Client: The target is a bacterial ribosome silencing factor. Its site spans strands, helices and loops, mixing aromatic and aliphatic side chains with charged ones.

Target sequence: MGCKEYKSIKMTKTTNPKKISLMLVEELAEEVKLINVEKKITWTKNFIIATAQNKTHLRTLRESTKIWLKKNGLEGINPEGSEAESEWSLLDLGDTIIHLMTPAARDYWDIDGLVEECLIVYES

Starting antibody Fv: VH: QVQLVQSGAEVKKPGSSVKVSCKASGGISSYGSISWVRQAPGQGLEWMGGILLFLGIANYAQKFQGRVTITADESSAYMELSSLRSEDTAVYYCATDEDDSTLFNMDYWGQGTLVTVSS VL: DIQMTQSPSTLSASVGDRVTITCRASQNIYDYLAWYQQKPGKAPNLLIYKASTLFTGVPSRFSGSGSGTEFTLTISSLQPDDLATYYCQQNFSRDTFGQGTKVEVK

In silico complex, binder last:
Amino acid sequence: MGCKEYKSIKMTKTTNPKKISLMLVEELAEEVKLINVEKKITWTKNFIIATAQNKTHLRTLRESTKIWLKKNGLEGINPEGSEAESEWSLLDLGDTIIHLMTPAARDYWDIDGLVEECLIVYES
Amino acid sequence: QVQLVQSGAEVKKPGSSVKVSCKASGGISSYGSISWVRQAPGQGLEWMGGILLFLGIANYAQKFQGRVTITADESSAYMELSSLRSEDTAVYYCATDEDDSTLFNMDYWGQGTLVTVSS
Amino acid sequence: DIQMTQSPSTLSASVGDRVTITCRASQNIYDYLAWYQQKPGKAPNLLIYKASTLFTGVPSRFSGSGSGTEFTLTISSLQPDDLATYYCQQNFSRDTFGQGTKVEVK
């Protein structure tokens, strides 16, 4: 119920979520998972869940992801989510939602549990 | 700015259920969460659980697992507590973390809802 | 669940005194610790989050410190408006509150 009004898809083109996941690993994100969530979530196809080491690293990962999107021809994406001082940043790419989280945010809400029945496409 | 308005006081019999609502004036961020905290007369604060709005994920204190259900719609959150006992008599608060600097703190609180459980 | 232990349970102090309340966690919670103030008949108010960051509008006489398992709330010069019960809360995993510290006039 709480996800019913989540933002509609802004972009329908390919995002190549495996490459995004690998970029996050290169930027030192931890416990990176790419998950096909179609079994549980009706409004998107993939979650990428990644742990930032702390809040400062989360901000860096968010900025690095935005830069990566521009370099890979995805300048038109304006991801929704808290931009400042957040423990959990969402980047909505349409077919893929990126969850950048501090360890506390990832454990507190247990997003991994939400999608545990779903297909893990890549795991660091 | 954000005001949380809760449903009115309730008197319930043991074994029944209660559902308390919490409505946010001005809306709640899709990244926000609503927590439920209770306080028995003369006692301290006790966290019951919370819900992350954009995914609908609820997390519950171990003590209440199995008896509490927390849900939400576009403007309101709900806490339902089943199998009521006299020790569930308390003021029940909802609280939100609408400040964009945290997902875990309770920066705005509702006025509280007294639930009395007696025969 | 993570246990939070506050001390003291009750504290008597005079206006102008420096007041210190401590909070201990049963395991490492890093800096995921908040402090709340509650006056009788009212909902709690957030004072400090992330162990040491003052919430908007909170007077500068309030300060928080600590990390890991040991945390302190300090009121540098107690004012009449500060007579209340204070709670610490960990928000690292499945929130838990300390039992509270009532601050009374000596």

Consultant: All structures and binding effects here are computed predictions, not measurements. Antibody residues carry HC or LC for heavy or light chain, and unlabelled residues are the target's. Numbering is sequential along each chain.

Client: Which binds more tightly, the start or HC G56M/L103Y/F104M with LC D95M?

Consultant: The start, by prediction. There, HC Leu103 rests on Trp88, HC Phe104 meets Glu87, Ala104, Ala105 and Tyr108, and LC Asp95 hydrogen-bonds to Tyr108. The variant has no reliable placement, so its contacts are unknown.

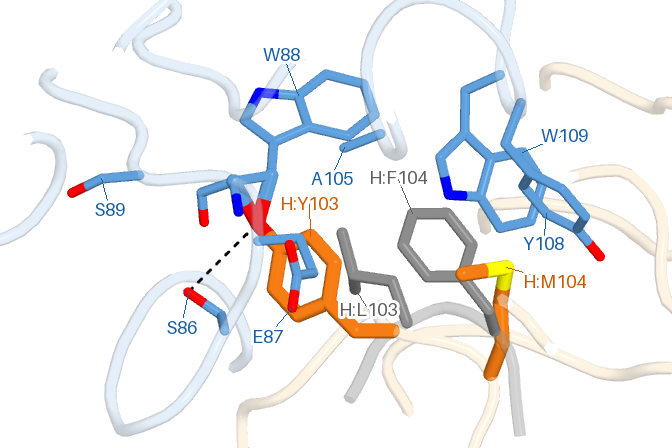
HC F104M/L103Y near Glu87, Trp88 and Tyr108, with old side chains gray, new ones orange and target residues blue. Here and below, any dashes link polar atoms that lie close in one sampled model; the description keeps to bonds found in a majority of the models.

Client: Should HC I57L/D100L/S101G with LC Y32F go into affinity maturation?

Consultant: Yes; predicted binding rises greatly, making this the best design so far. HC Asp100 only grazes the target, whereas HC Leu100 packs against Trp88 and Leu90. HC Gly101 forms a backbone-to-backbone hydrogen bond with Glu87, and HC Leu57 adds Trp109. LC Phe32 keeps its packing but loses the hydrogen bond to Glu87. Replacing a charge with a hydrophobic contact plausibly helps, though no swap is isolated.

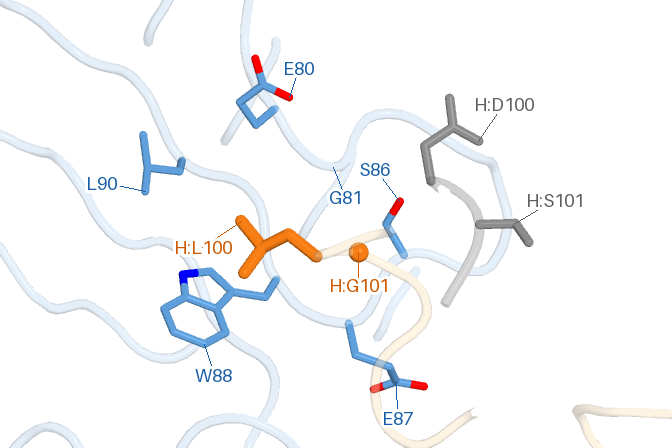
HC D100L/S101G near Glu87, Trp88 and Leu90, with the old binder overlaid on the new pose.

Client: Is binding preserved, improved or reduced following HC L57M/G101R with LC D95V?

Consultant: Sharply reduced, in the prediction. The swaps alter residues that contact Trp109, Leu114, Glu87 and Tyr108, and no dependable pose emerges. Arginine may not fit where HC Gly101 approaches the target's backbone.

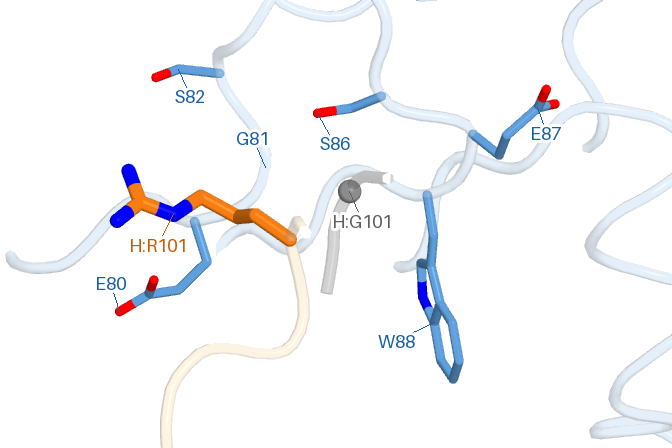
HC G101R near Ser86, Glu87 and Trp88.

Client: Would HC L100F/G101Q with LC R94Q/D95E be a step backward?

Consultant: Yes, predicted binding worsens greatly. The new arrangement is uncertain, but larger side chains could disturb both HC Leu100's fit against Trp88 and Leu90 and the neighboring backbone bond to Glu87.

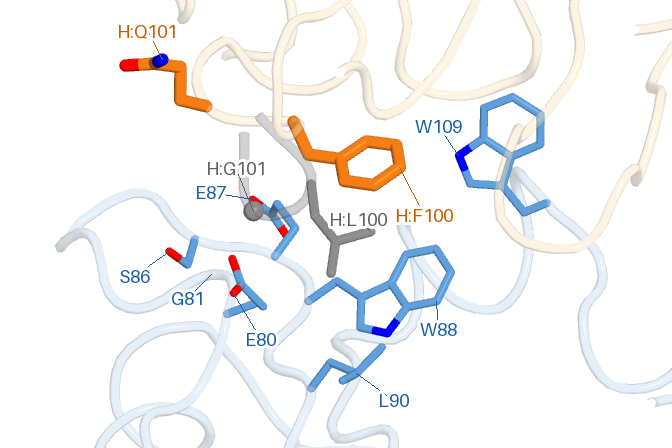
HC G101Q/L100F overlaid on the earlier pose, near Glu87, Trp88 and Leu90.

Client: Which binds more tightly, the best design so far or HC I34V/L100M with LC F92Y/S93F?

Consultant: The best design so far, by a wide predicted margin. HC Met100 fails to keep leucine's packing on Trp88 and Leu90, and HC Val34 loses Met1, while the LC contacts change little. Hydrophobicity alone seems insufficient at HC 100.

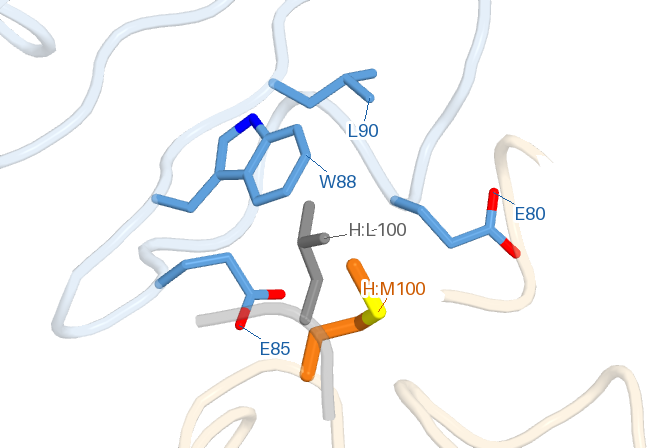
HC L100M near Trp88 and Leu90.

Client: Should HC S33G/F54L/L103M be included?

Consultant: No; it is predicted to undermine binding badly. HC Phe54 nestles among Tyr6, Trp43, Trp88, Leu90 and His99, while HC Ser33 and HC Leu103 touch Trp109. Leucine may underfill that aromatic cluster, although the variant cannot be placed reliably.

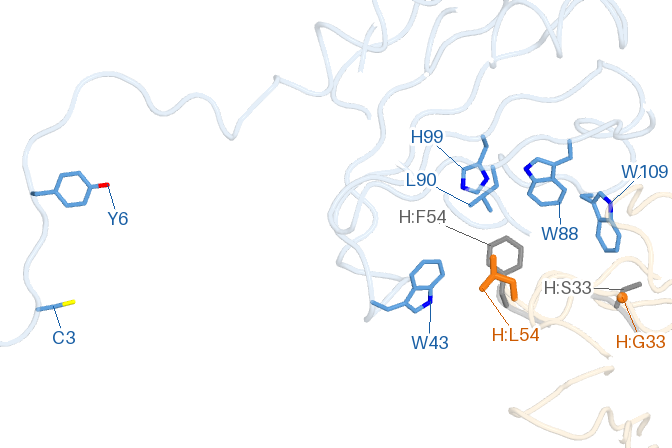
HC F54L/S33G near Trp43, Trp88, His99 and Trp109.

Client: What happens to binding following HC I28V/S33D/L55G with LC S93A?

Consultant: It falls steeply in the model, with no trustworthy pose. Glycine removes the HC Leu55 side chain that covers Phe47, Ile111 and Leu114, and HC Asp33 would put a charge beside Trp109. Either could be costly.

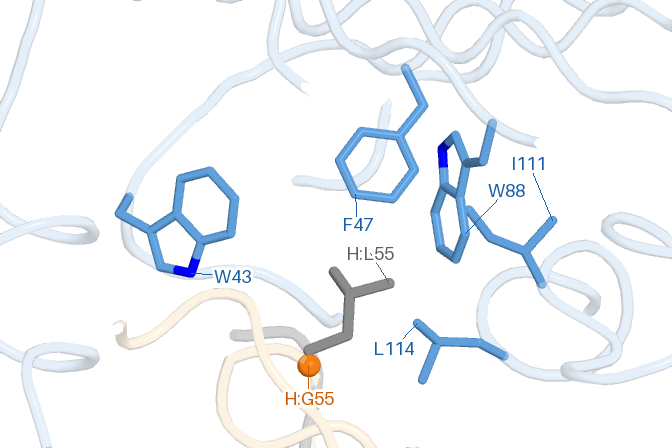
HC L55G overlaid on the earlier pose, near Phe47, Ile111 and Leu114.

Client: Would HC L52V/L103I with LC D95Y set the binder back?

Consultant: Yes, expected binding is far weaker. Both leucines lie against Trp88 and Trp109. Branching nearer the backbone may spoil that fit, and LC Asp95's bond to Tyr108 is given up, but the new contacts are unresolved.

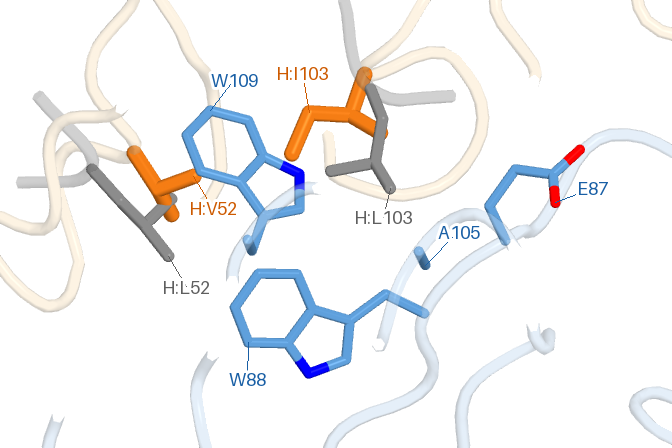
HC L103I/L52V near Trp88 and Trp109.

Client: Compare HC D99E/T102M/N105R with the best design so far: which binds more tightly?

Consultant: The variant is predicted to, and it carries forward. The contacts don't explain why. HC 102 and HC 105 make no steady contact before or after, HC Glu99 sits near the like-charged Glu83, and HC Leu103 loses Trp88.

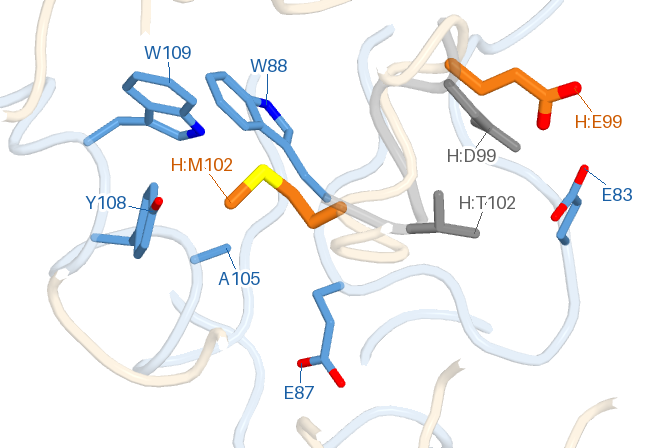
HC T102M/D99E near Glu83, Glu87 and Tyr108.

Client: Should HC Y31W with LC D31Y go into affinity maturation?

Consultant: No; modelled binding weakens. HC Trp31 adds Pro79 and a hydrogen bond to Glu80, and LC Tyr31 hydrogen-bonds to Lys55 and Glu87. However, the salt bridges from LC Asp31 to Lys55 and LC Lys50 to Glu87 disappear, which may outweigh those gains.

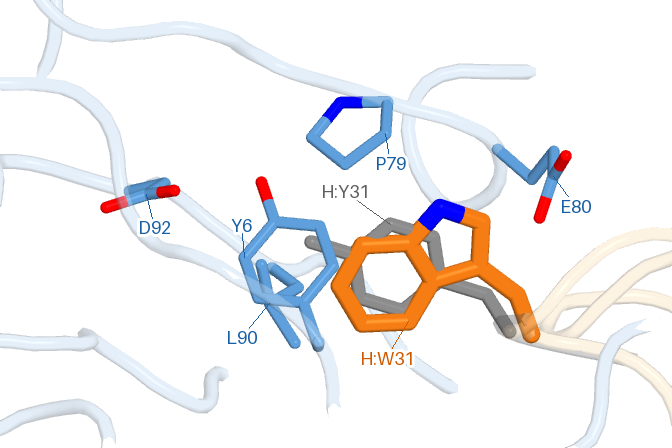
HC Y31W near Tyr6, Pro79, Glu80 and Leu90.

Client: Is binding preserved, improved or reduced following HC F54W with LC D95A?

Consultant: Greatly reduced, by prediction, and the pose is unsettled. Alanine cannot make LC Asp95's hydrogen bond to Tyr108, and tryptophan may suit the cluster of Trp43, Trp88, Leu90 and His99 less well than phenylalanine.

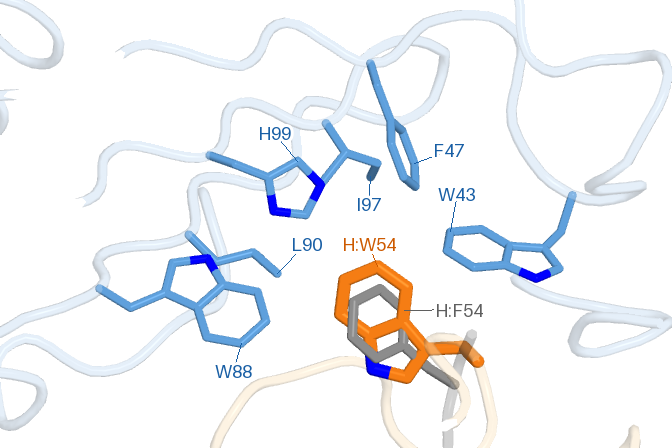
HC F54W near Trp43, Phe47, Trp88 and His99.

Client: Would HC L100Y with LC D95P be a step backward?

Consultant: Yes, a large one in the model. The pose shifts, with HC Tyr100 trading Trp88 and Leu90 for Tyr6, Ile77, Pro79 and hydrogen bonds to Glu80 and Asp92. LC Pro95 loses Tyr108. The new contacts apparently fail to compensate.

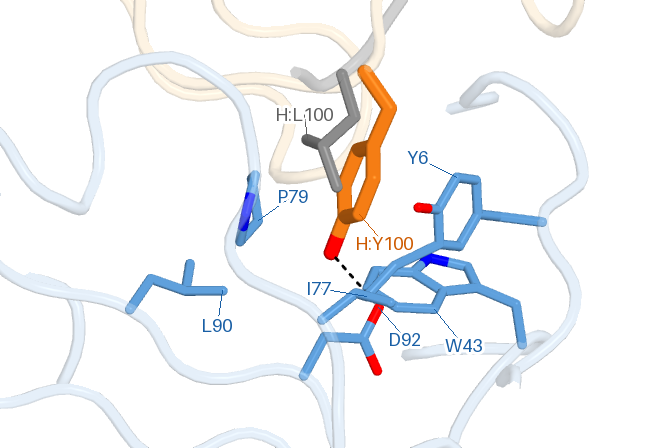
HC L100Y near Tyr6, Pro79 and Asp92, with the old binder overlaid on the new pose.

Client: Which binds more tightly, the best design so far or LC T53N/N91G?

Consultant: The variant, by prediction, so both swaps stay. LC 53 has no steady contact and LC 91 only brushes Tyr108, before and after, leaving the gain unexplained.

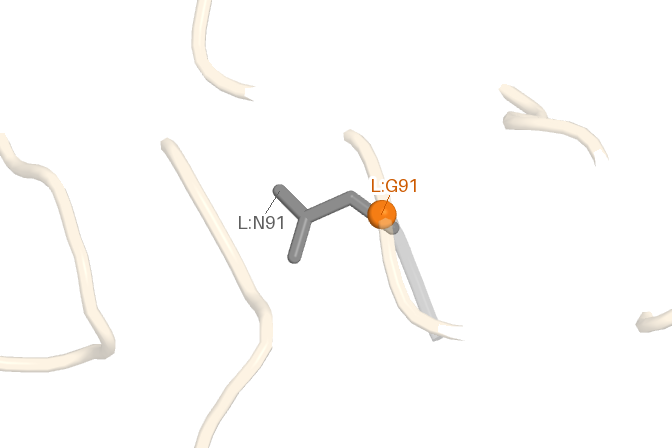
LC N91G, with no target residue close enough to be drawn.

Client: Should HC F54W with LC R94Y be included?

Consultant: No; predicted binding drops sharply. HC Trp54 keeps phenylalanine's partners, but HC Leu55 loses Ile111, and LC Tyr94 lacks arginine's glancing contact with Tyr108. The bigger ring may disturb its neighbor, though neither design containing it isolates that swap.

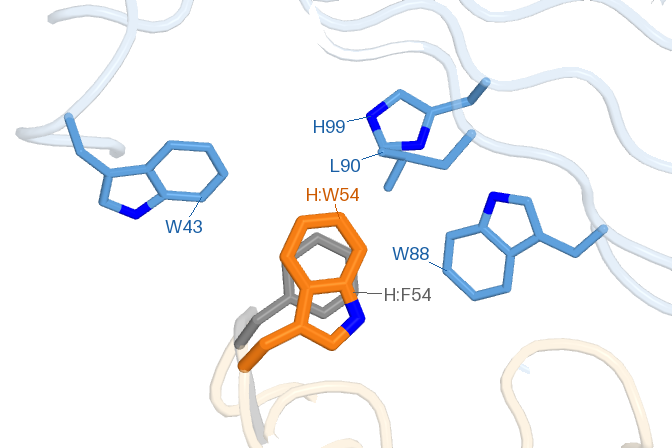
HC F54W near Trp43, Trp88, Leu90 and His99.

Client: What happens to binding following HC I51M/L52P/L57R/G101A?

Consultant: It is predicted to be much reduced, with no credible placement. Proline may distort the loop where HC Leu52 meets Trp88 and Trp109, and arginine brings charge to HC Leu57's spot on Trp109 and Leu114. Alanine could also hinder the backbone approach to Glu87.

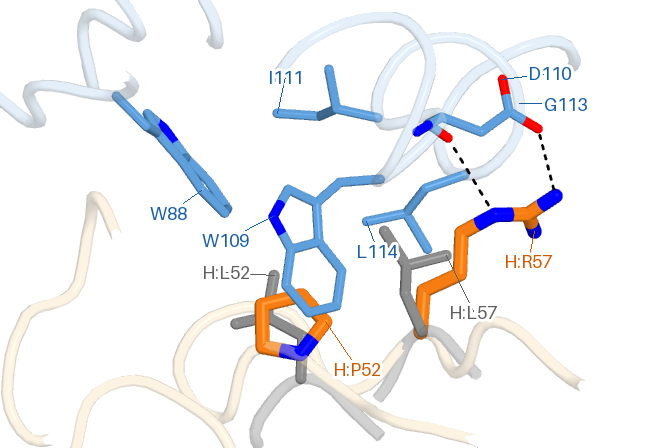
HC L57R/L52P near Trp88, Trp109 and Leu114.

Client: Would HC I34M/L52F/L103E set the binder back?

Consultant: Yes, computed binding is far worse. HC Phe52 still reaches Trp88 and Trp109, but HC Phe54 loses His99 and HC Leu100 loses Leu90, suggesting disturbed packing. HC Glu103 also brings negative charge toward Glu85.

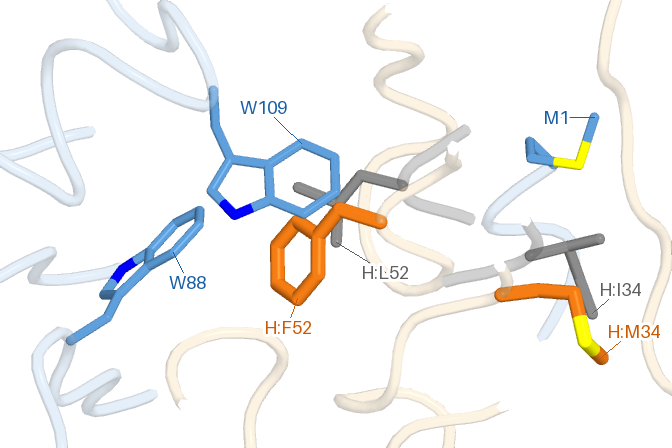
HC L52F/I34M near Met1, Trp88 and Trp109.

Client: Compare HC S30D/G32A/A58T/F104L with the best design so far: which binds more tightly?

Consultant: The variant, in the prediction, and it is kept. The new residues hardly touch the target, and HC Leu104 gives up phenylalanine's packing on Tyr108. The benefit may be indirect: HC Tyr31 gains a hydrogen bond to Lys4, HC Met102 packs against Glu87, and HC Arg105 forms a salt bridge with Glu83.

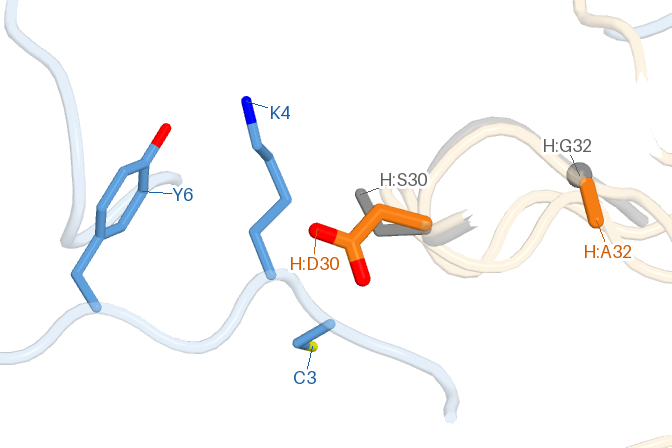
HC S30D/G32A near Cys3, Lys4 and Tyr6.

Client: Which design is best overall?

Consultant: That one, with a confidently modelled interface and far better predicted binding than the start. It carries HC S30D/G32A/I57L/A58T/D99E/D100L/S101G/T102M/F104L/N105R and LC Y32F/T53N/N91G.

Final sequence: VH: QVQLVQSGAEVKKPGSSVKVSCKASGGISDYASISWVRQAPGQGLEWMGGILLFLGLTNYAQKFQGRVTITADESSAYMELSSLRSEDTAVYYCATDEELGMLLRMDYWGQGTLVTVSS VL: DIQMTQSPSTLSASVGDRVTITCRASQNIYDFLAWYQQKPGKAPNLLIYKASNLFTGVPSRFSGSGSGTEFTLTISSLQPDDLATYYCQQGFSRDTFGQGTKVEVK

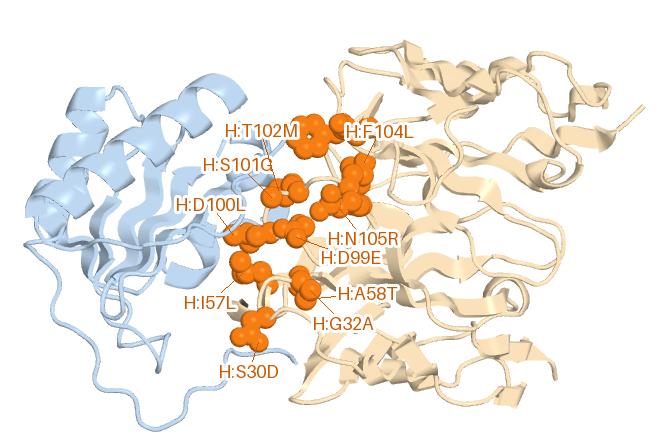
The whole final complex, with the target pale blue, the binder pale orange and side chains that differ from the start as orange spheres.

Client: What does this target want from a binder?

Consultant: The predictions favor closely fitted hydrophobic side chains over Trp88, Leu90, Trp109 and their neighbors. That means leucine at HC 52 against both tryptophans, phenylalanine at HC 54 beside Trp43 and His99, leucines at HC 55 and HC 57 over Ile111 and Leu114, and leucine at HC 100 on Trp88 and Leu90. Glycine is favored at HC 101, where the backbone bonds to Glu87.

Around that core, they favor polar partners: LC Asp95 for Tyr108, LC Asp31 for Lys55, LC Lys50 for Glu87, HC Tyr31 for Lys4 and HC Arg105 for Glu83.

Because the swaps come in groups, each preference is an inference. Still, the predictions argue against resizing the core side chains, putting charge among them, adding a side chain at HC 101, replacing LC Asp95, or trading the surrounding salt bridges for extra aromatic contact.